# Fitting a helical minibinder to a GntR-type domain

An alanine near the end of a target helix marks this site: two binder helices converge on it, meeting both its methyl group and its backbone. The target is an HTH gntR-type domain-containing protein, possibly a single domain of it, and the design is an 82-residue minibinder.

Target sequence: MVIEFDPTQPKWTQIADDLRAKIASGEYPPRTLISEVQLERDYGVARITVRKATAALREEGLITTTPGMGSFVAG

Starting binder: SGEGGEEYSAEERAEIRAVIKEAADLPAELEKISPEEARRRLDEFIRKLKRRSIARRMPIFKRLLIRRLRKRLAEKEAAAAQ

In silico complex, binder last:
């Protein structure tokens, strides 16, 4: 189920918060693949928007990137 | 209203990680106790979450996390108890 965006706030921050909540609730356990392509589909946004959200999560240490494979939930 | 591009401080990032770790550990803990005890434990966790300063500064994250915790643990509780 995809969140409804608040049009007064950037979509990427809302996606980041939703991903944080999925990680925190255990819906995305450690080592879950975070697919940018799937996120584009799930949230209905451009690649750059998804990448802003995943970059924030990476800065926070919530996901890590494996070269050639994508990003995975840390832990 | 919120604008994009904000970065959390190192201390805030640590608080976010702590909340996430505590929340992610909760389902396994709740599987080990009765449905009634699990409900009380979840309610206690949510009360404490609402008092955390980082969760207050992240209202969207807080709302989504609470919703997901209630849904996920209710599903596990129902499967285990019924």
């Amino acid at each position: 189920m995809v969140i409804e965006f608040d049009p007064t706030q950037p979509k990427w921050t809302q996606i980041a918060d939703d991903l944080r909540a999925k990680i925190a609730s255990g819906e995305y356990p450690p080592r879950t693949l975070i697919s940018e392509v799937q996120l584009e589909r799930d949230y209905g946004v451009a690649r750059i928007t998804v990448r802003k959200a995943t970059a924030a999560l990476r800065e926070e240490g919530l996901i890590t990137t494996t070269p050639g494979m994508g990003s995975f939930v840390a832990g | 209203s919120g604008e994009g591009g904000e970065e959390y401080s190192a201390e805030e990032r640590a608080e976010i990680r702590a909340v996430i770790k505590e929340a992610a550990d909760l389902p396994a803990e709740l599987e080990k106790i009765s449905p009634e005890e699990a409900r009380r434990r979840l309610d206690e966790f949510i009360r404490k979450l609402k008092r955390r300063s980082i969760a207050r500064r992240m209202p969207i994250f807080k709302r989504l996390l609470i919703r997901r915790l209630r849904k996920r643990l209710a599903e596990k509780e129902a499967a285990a108890a019924q």

All structures and binding changes here are computed, not measured, and reflect how a structure prediction model scores each mutant's interface. Each mutant is built on and compared with the template, the best design so far. Target residues are always labelled as such, and all others belong to the binder.

## Where helices 1 and 4 meet the target

The first mutant combines p.Arg17Gln, p.Leu26Ala, p.Met58Lys and p.Arg68Lys, and its predicted affinity is far lower. In the template, Arg17 hydrogen-bonds to the backbone of target Glu60, Met58 rests on target Arg20, and Arg68 forms salt bridges with target Asp18 and Glu27. Leu26 has no lasting contact. The model cannot place the mutant reliably, so the loss cannot be traced to any one substitution.

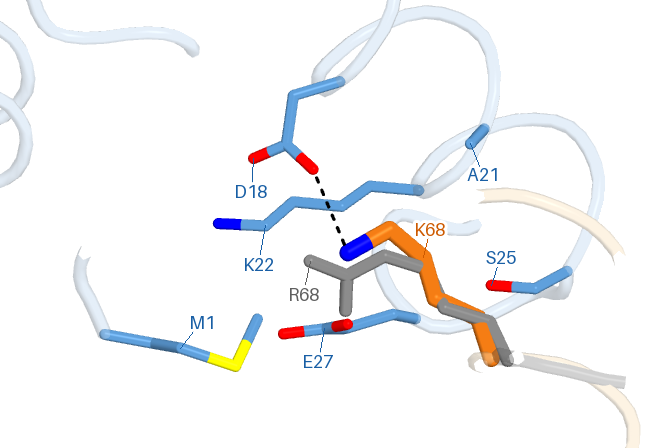
The p.Arg68Lys substitution, old side chain in gray and new in orange, with target Asp18, Lys22 and Glu27 in blue. Dashes in these pictures mark polar contacts in a single prediction; the description keeps to bonds found in a majority of the models.

With p.Gly2Glu and p.Ile20Val, predicted affinity rises, and both enter the template. Position 2 stays off the target, while Val20 keeps isoleucine's contacts with target Ile23, Ala24 and Leu62. Valine, one carbon smaller, may fit this hydrophobic patch more comfortably, and Arg17 gains a contact with target Gly61. Neither substitution is tested alone, so the credit remains unassigned.

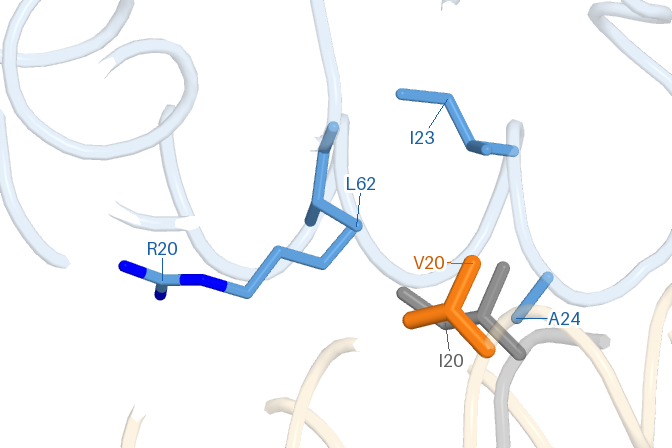
The p.Ile20Val substitution beside target Ile23, Ala24 and Leu62.

On helix 4, p.Ile60Leu is predicted to stabilize the complex and is carried forward. Both side chains lie against target Gln14 and Asp17, so the contacts do not explain the gain. Leucine branches farther from the backbone and generally suits helices better, which may contribute.

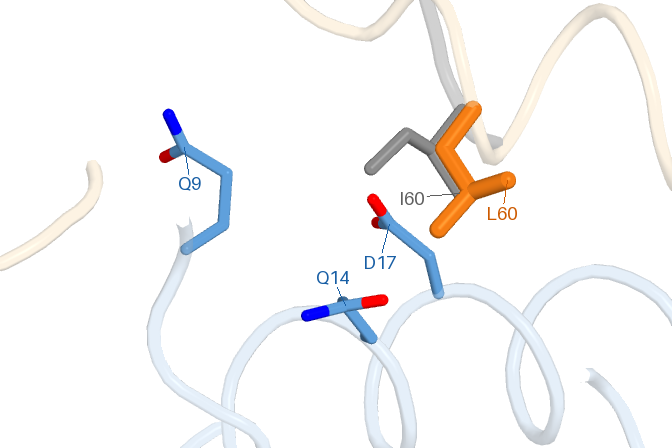
The p.Ile60Leu substitution with target Gln9, Gln14 and Asp17.

## The N-terminal loop and helix 1

The substitution p.Glu3Gly leaves predicted affinity essentially unchanged and is not kept. Neither residue engages the target steadily, so this loop position appears to contribute little.

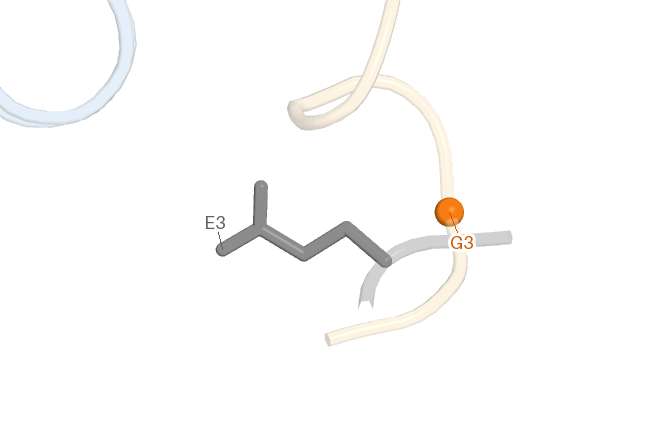
The p.Glu3Gly substitution, with the old binder overlaid on the new pose and no target residue near enough to draw.

Pairing p.Glu6Phe with p.Ile16Trp makes predicted affinity fall steeply. Phe6, replacing a residue with no regular partner, only grazes target Glu59 and Glu60. Where Ile16 touches target Glu60, Trp16 lies against target Arg20 and Leu62. Meanwhile Glu7, which in this template rests on target Trp12 and forms a salt bridge with target Arg20, loses both interactions. The bulky indole may displace the loop, although Phe6 could also be responsible.

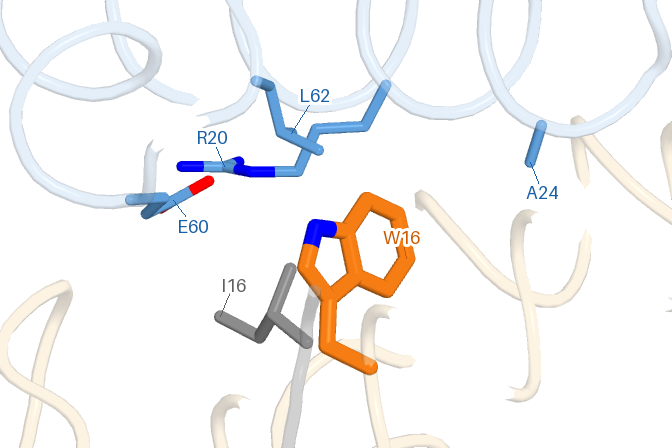
The p.Ile16Trp substitution among target Arg20, Glu60 and Leu62.

The p.Ala23Ser mutant is level with the template by the score and is set aside. Serine preserves the contact with target Ala24 and adds a hydrogen bond to its backbone. Such a bond may only repay the cost of taking water away from the hydroxyl.

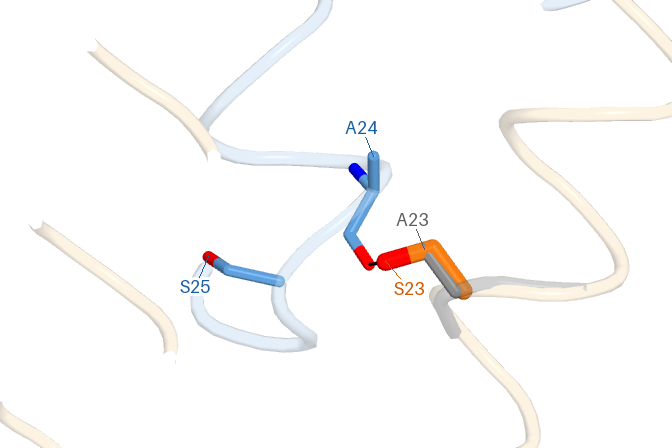
The p.Ala23Ser substitution next to target Ala24 and Ser25.

For p.Val20Thr, predicted affinity is much lower. Threonine resembles valine in shape and still meets target Ile23, Ala24 and Leu62, but it brings a hydroxyl to a nonpolar patch. Glu7 also lets go of target Trp12 and Arg20. In this template, the cost could come from the added polarity, the loop's lost hold, or both.

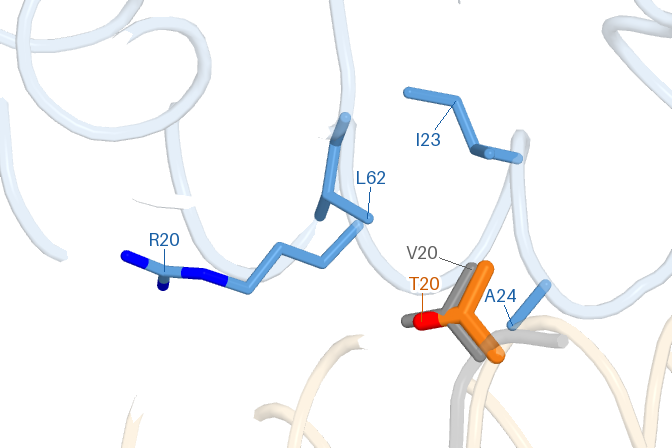
The p.Val20Thr substitution facing target Ile23, Ala24 and Leu62.

Back at position 23, p.Ala23Phe is predicted to destabilize the complex greatly. Alanine sits against target Ala24, whereas the ring hardly reaches it, suggesting that a large side chain cannot settle there. Pro27 gains a contact with target Ser25, but Arg72 loses its hydrogen bond to the backbone of target Gly26.

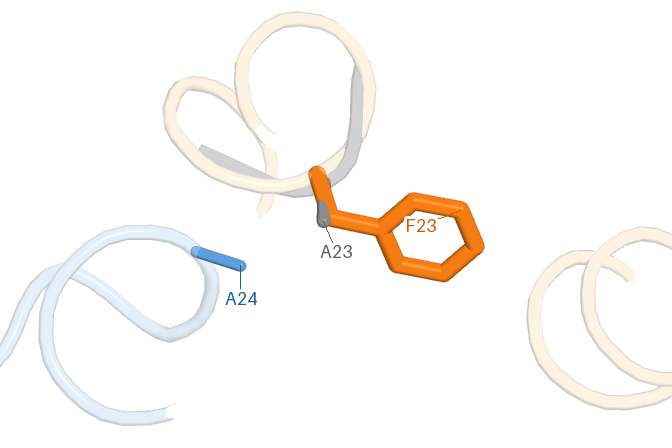
The p.Ala23Phe substitution with target Ala24.

## The charged rim

Together, p.Arg67Val and p.Arg72His make no appreciable difference to predicted affinity, and the template stays. Position 67 is out of contact either way. His72 gives up arginine's hydrogen bonds to the backbone of target Ser25 and Gly26, so these appear dispensable. Glu7 loses its salt bridge with target Arg20 but also escapes the like charge of target Glu60, changes that may offset each other.

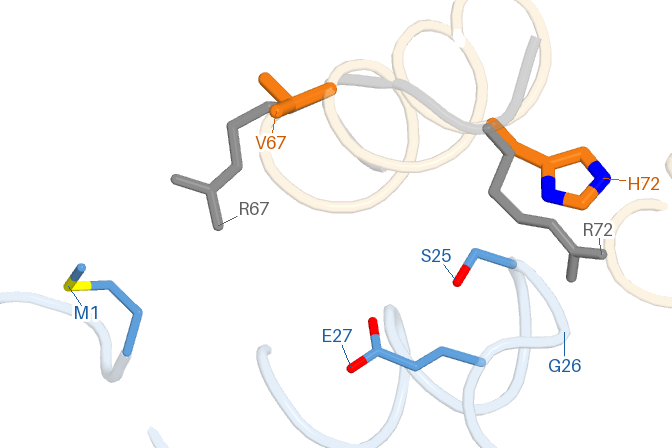
The p.Arg72His and p.Arg67Val substitutions, with target Ser25, Gly26 and Glu27.

A mutant carrying p.Arg13Lys and p.Val20Thr is inferior by the score. Lys13 retains the packing against target Glu59 and Glu60 and adds a salt bridge to the former. Thr20 keeps valine's neighbors, and Glu7 again leaves target Trp12 and Arg20. The drop is smaller than with p.Val20Thr alone, so lysine may compensate in part.

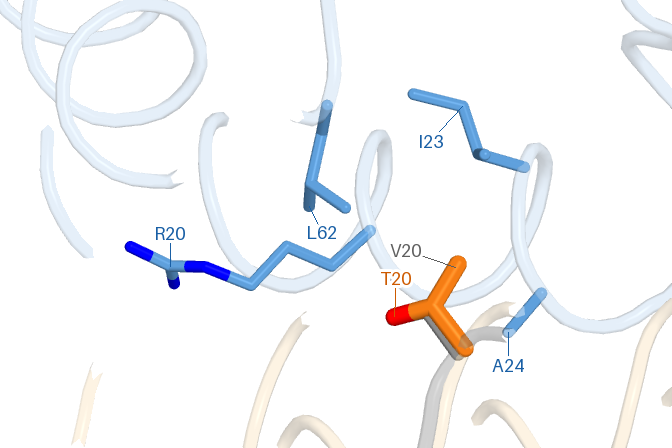
The p.Val20Thr substitution amid target Arg20, Ile23, Ala24 and Leu62.

When p.Glu7Asn accompanies p.Arg68Tyr, predicted affinity falls sharply. Asn7 holds neither target Trp12 nor target Arg20. Tyr68 hydrogen-bonds to target Asp18 and still touches target Ala21 and Lys22, but a neutral ring cannot reproduce arginine's salt bridges. Val20 also parts from target Ile23, and Arg72 from target Gly26. With both ends of the interface altered, either substitution could be the cause.

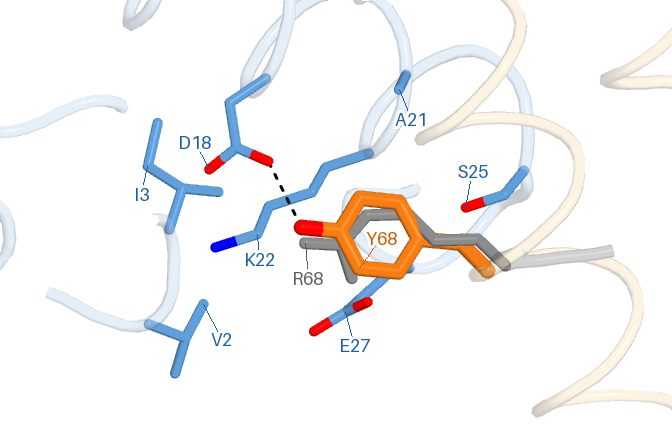
The p.Arg68Tyr substitution near target Asp18, Ala21, Lys22 and Glu27.

## The surface around target Ala24 and Ser25

The combination of p.Glu6Gly, p.Ala23Ser, p.Pro27Val and p.Ser53Arg has higher predicted affinity and becomes the template. Val27 packs against target Ser25, which proline only brushes, and Ser23 again bonds to the backbone of target Ala24. Positions 6 and 53 remain off the target, and Arg72 loses its bond to target Gly26.

Replacing a proline within a helix restores a backbone hydrogen-bond donor, making Val27 a plausible contributor, especially as p.Ala23Ser alone is neutral. No mutant isolates it, however.

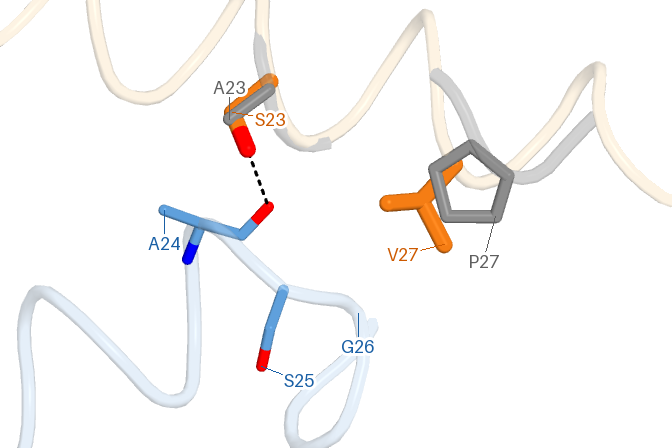
The p.Ala23Ser and p.Pro27Val substitutions along target Ala24, Ser25 and Gly26.

Introducing p.Arg17His, p.Ser23Tyr, p.Met58Gln and p.Leu64Arg is predicted to destabilize the complex severely. In the template, Arg17 touches target Leu62, Ser23 bonds to target Ala24, Met58 lies on target Arg20, and Leu64 meets target Ile3 and Asp18. The mutant has no trustworthy modelled arrangement to compare with these. Tyrosine recalls the earlier phenylalanine at position 23, but any of the substitutions could contribute.

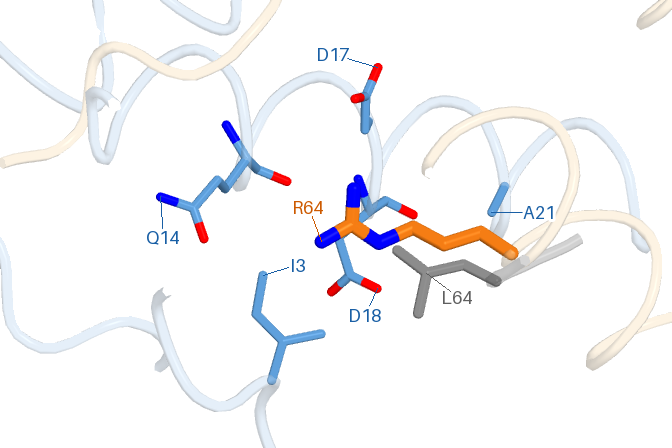
The p.Leu64Arg substitution, with the mutant overlaid on the template's pose, near target Ile3, Gln14 and Asp18.

With p.Val20Thr and p.Arg68Gly, predicted affinity holds roughly steady, and neither is adopted. Thr20 keeps the contacts with target Ile23, Ala24 and Leu62. Gly68 abandons the salt bridges to target Asp18 and Glu27 and merely skims target Ser25. The contacts do not explain why this costs nothing. The result suggests that threonine's penalty depends on the surrounding sequence, and that even the well-connected Arg68 is not always required.

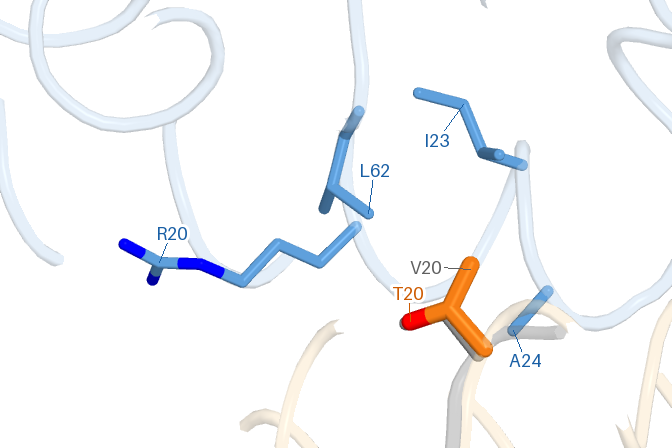
The p.Val20Thr substitution against target Ile23, Ala24 and Leu62.

Next come p.Ile16Leu and p.Leu65Phe, which about tie with the template by the score and are not retained. Position 16 adds target Leu62 to its contact with target Glu60, and position 65 adds target Ala21 to target Ala24 and Ser25. However, Val20 loses target Ile23 and Leu62, and Ser23 no longer packs against target Ala24. Packing seems to be redistributed without a net benefit.

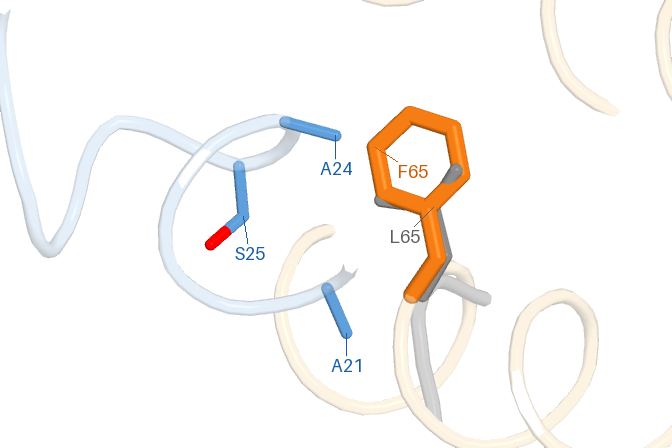
The p.Leu65Phe substitution over target Ala21, Ala24 and Ser25.

The mutant with p.Glu7Gln, p.Ala24Gln, p.Phe61Ile and p.Arg72Lys is far inferior by the score. Gln7 loses glutamate's hold on target Trp12, Thr13 and Arg20. Phe61 spans target Asp17, Arg20, Ala21 and Ala24, but the smaller isoleucine misses the alanines. Lys72 scarcely meets target Ser25, to which arginine hydrogen-bonds, and Val20 slips off target Ile23.

Gln24 keeps the backbone bond with target Ala24 and adds a hydrogen bond to the backbone of target Ile23, while Arg17 picks up target Glu60. The losses at positions 7 and 61 plausibly outweigh these gains, though their effects cannot be separated.

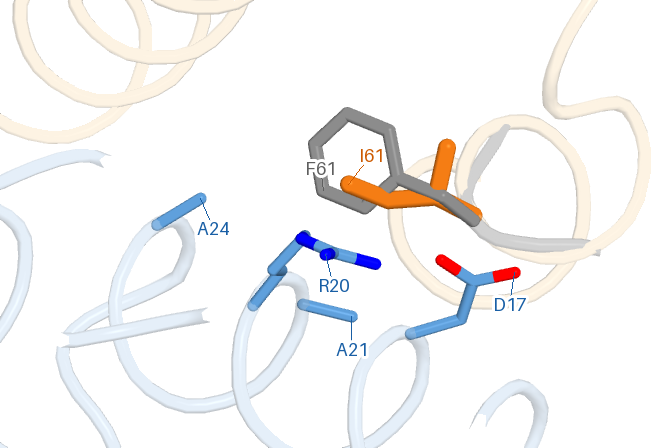
The p.Phe61Ile substitution with target Asp17, Arg20, Ala21 and Ala24.

On its own, p.Leu65Gln gives a much lower predicted affinity. Leucine covers target Ala24 and Ser25, whereas glutamine keeps only the alanine. Since phenylalanine is tolerated here alongside p.Ile16Leu, the position probably needs a hydrophobic side chain, and a polar amide may shed water without finding a partner in return.

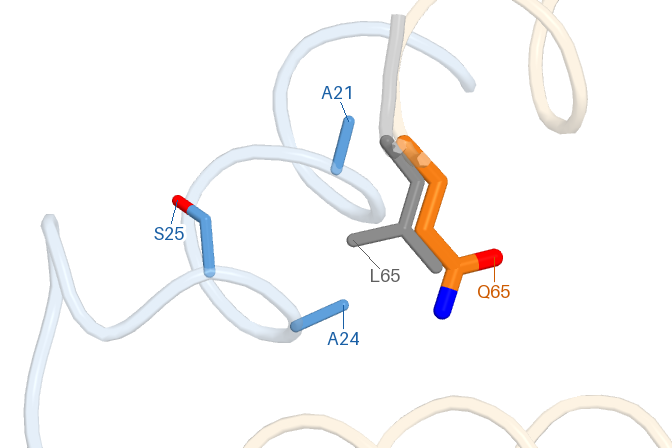
The p.Leu65Gln substitution beside target Ala21, Ala24 and Ser25.

After p.Gly6His and p.Ser23Trp, predicted affinity falls. Position 6 has no steady contact before or after. Trp23 forfeits serine's hydrogen bond and makes only glancing contact with target Ala24, although binder Ala24 now packs against that residue. This fits a size limit at position 23, with the caveat that histidine's effect is not isolated.

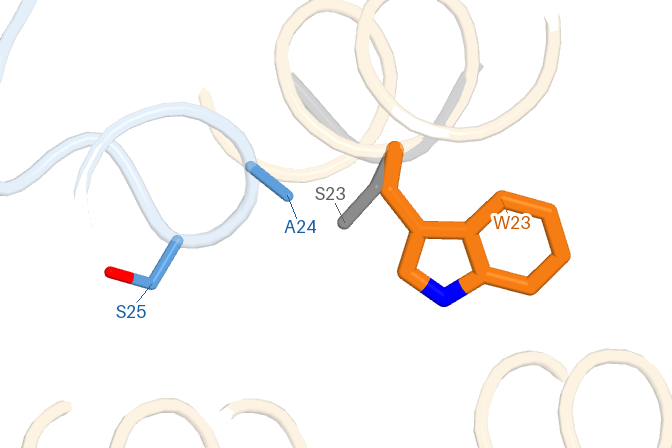
The p.Ser23Trp substitution near target Ala24 and Ser25.

## The whole interface

The best design is the last template, which carries p.Gly2Glu, p.Glu6Gly, p.Ile20Val, p.Ala23Ser, p.Pro27Val, p.Ser53Arg and p.Ile60Leu. Its predicted affinity is far higher than that of the starting binder, and its interface is modelled with confidence.

Final binder: SEEGGGEYSAEERAEIRAVVKESADLVAELEKISPEEARRRLDEFIRKLKRRRIARRMPLFKRLLIRRLRKRLAEKEAAAAQ

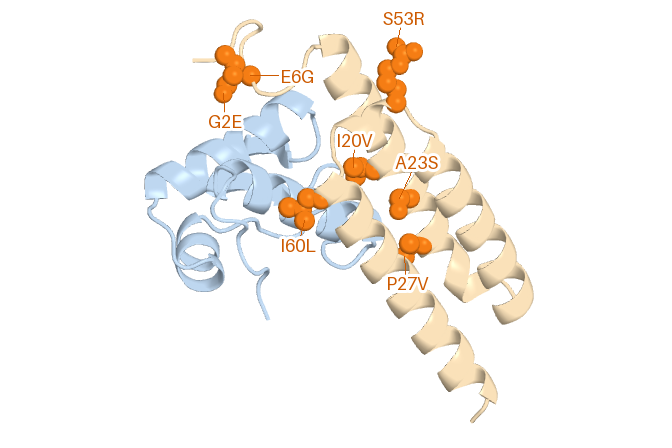
The final complex, with the target in pale blue, the binder in pale orange and side chains that differ from the start as orange spheres.

The predictions favor a binder that surrounds target Ala24 with closely fitting, mostly nonpolar side chains. On helix 1, that means valine at position 20 against target Ile23 and Leu62, a small alanine or serine at 23, and a backbone hydrogen bond from position 24. Valine at 27 may help by covering target Ser25. On helix 4, they favor leucine over isoleucine at 60 and a hydrophobic residue at 65. Phe61 and Leu64 look worth keeping, although each is replaced only alongside other substitutions.

At the rim, the predictions favor keeping Glu7 against target Trp12, since predicted affinity drops whenever that contact is seen to break. The polar interactions of Arg68 and Arg72 appear more negotiable. What they disfavor is a bulky aromatic at 23, glutamine at 65 and, in most of the settings tried, threonine at 20.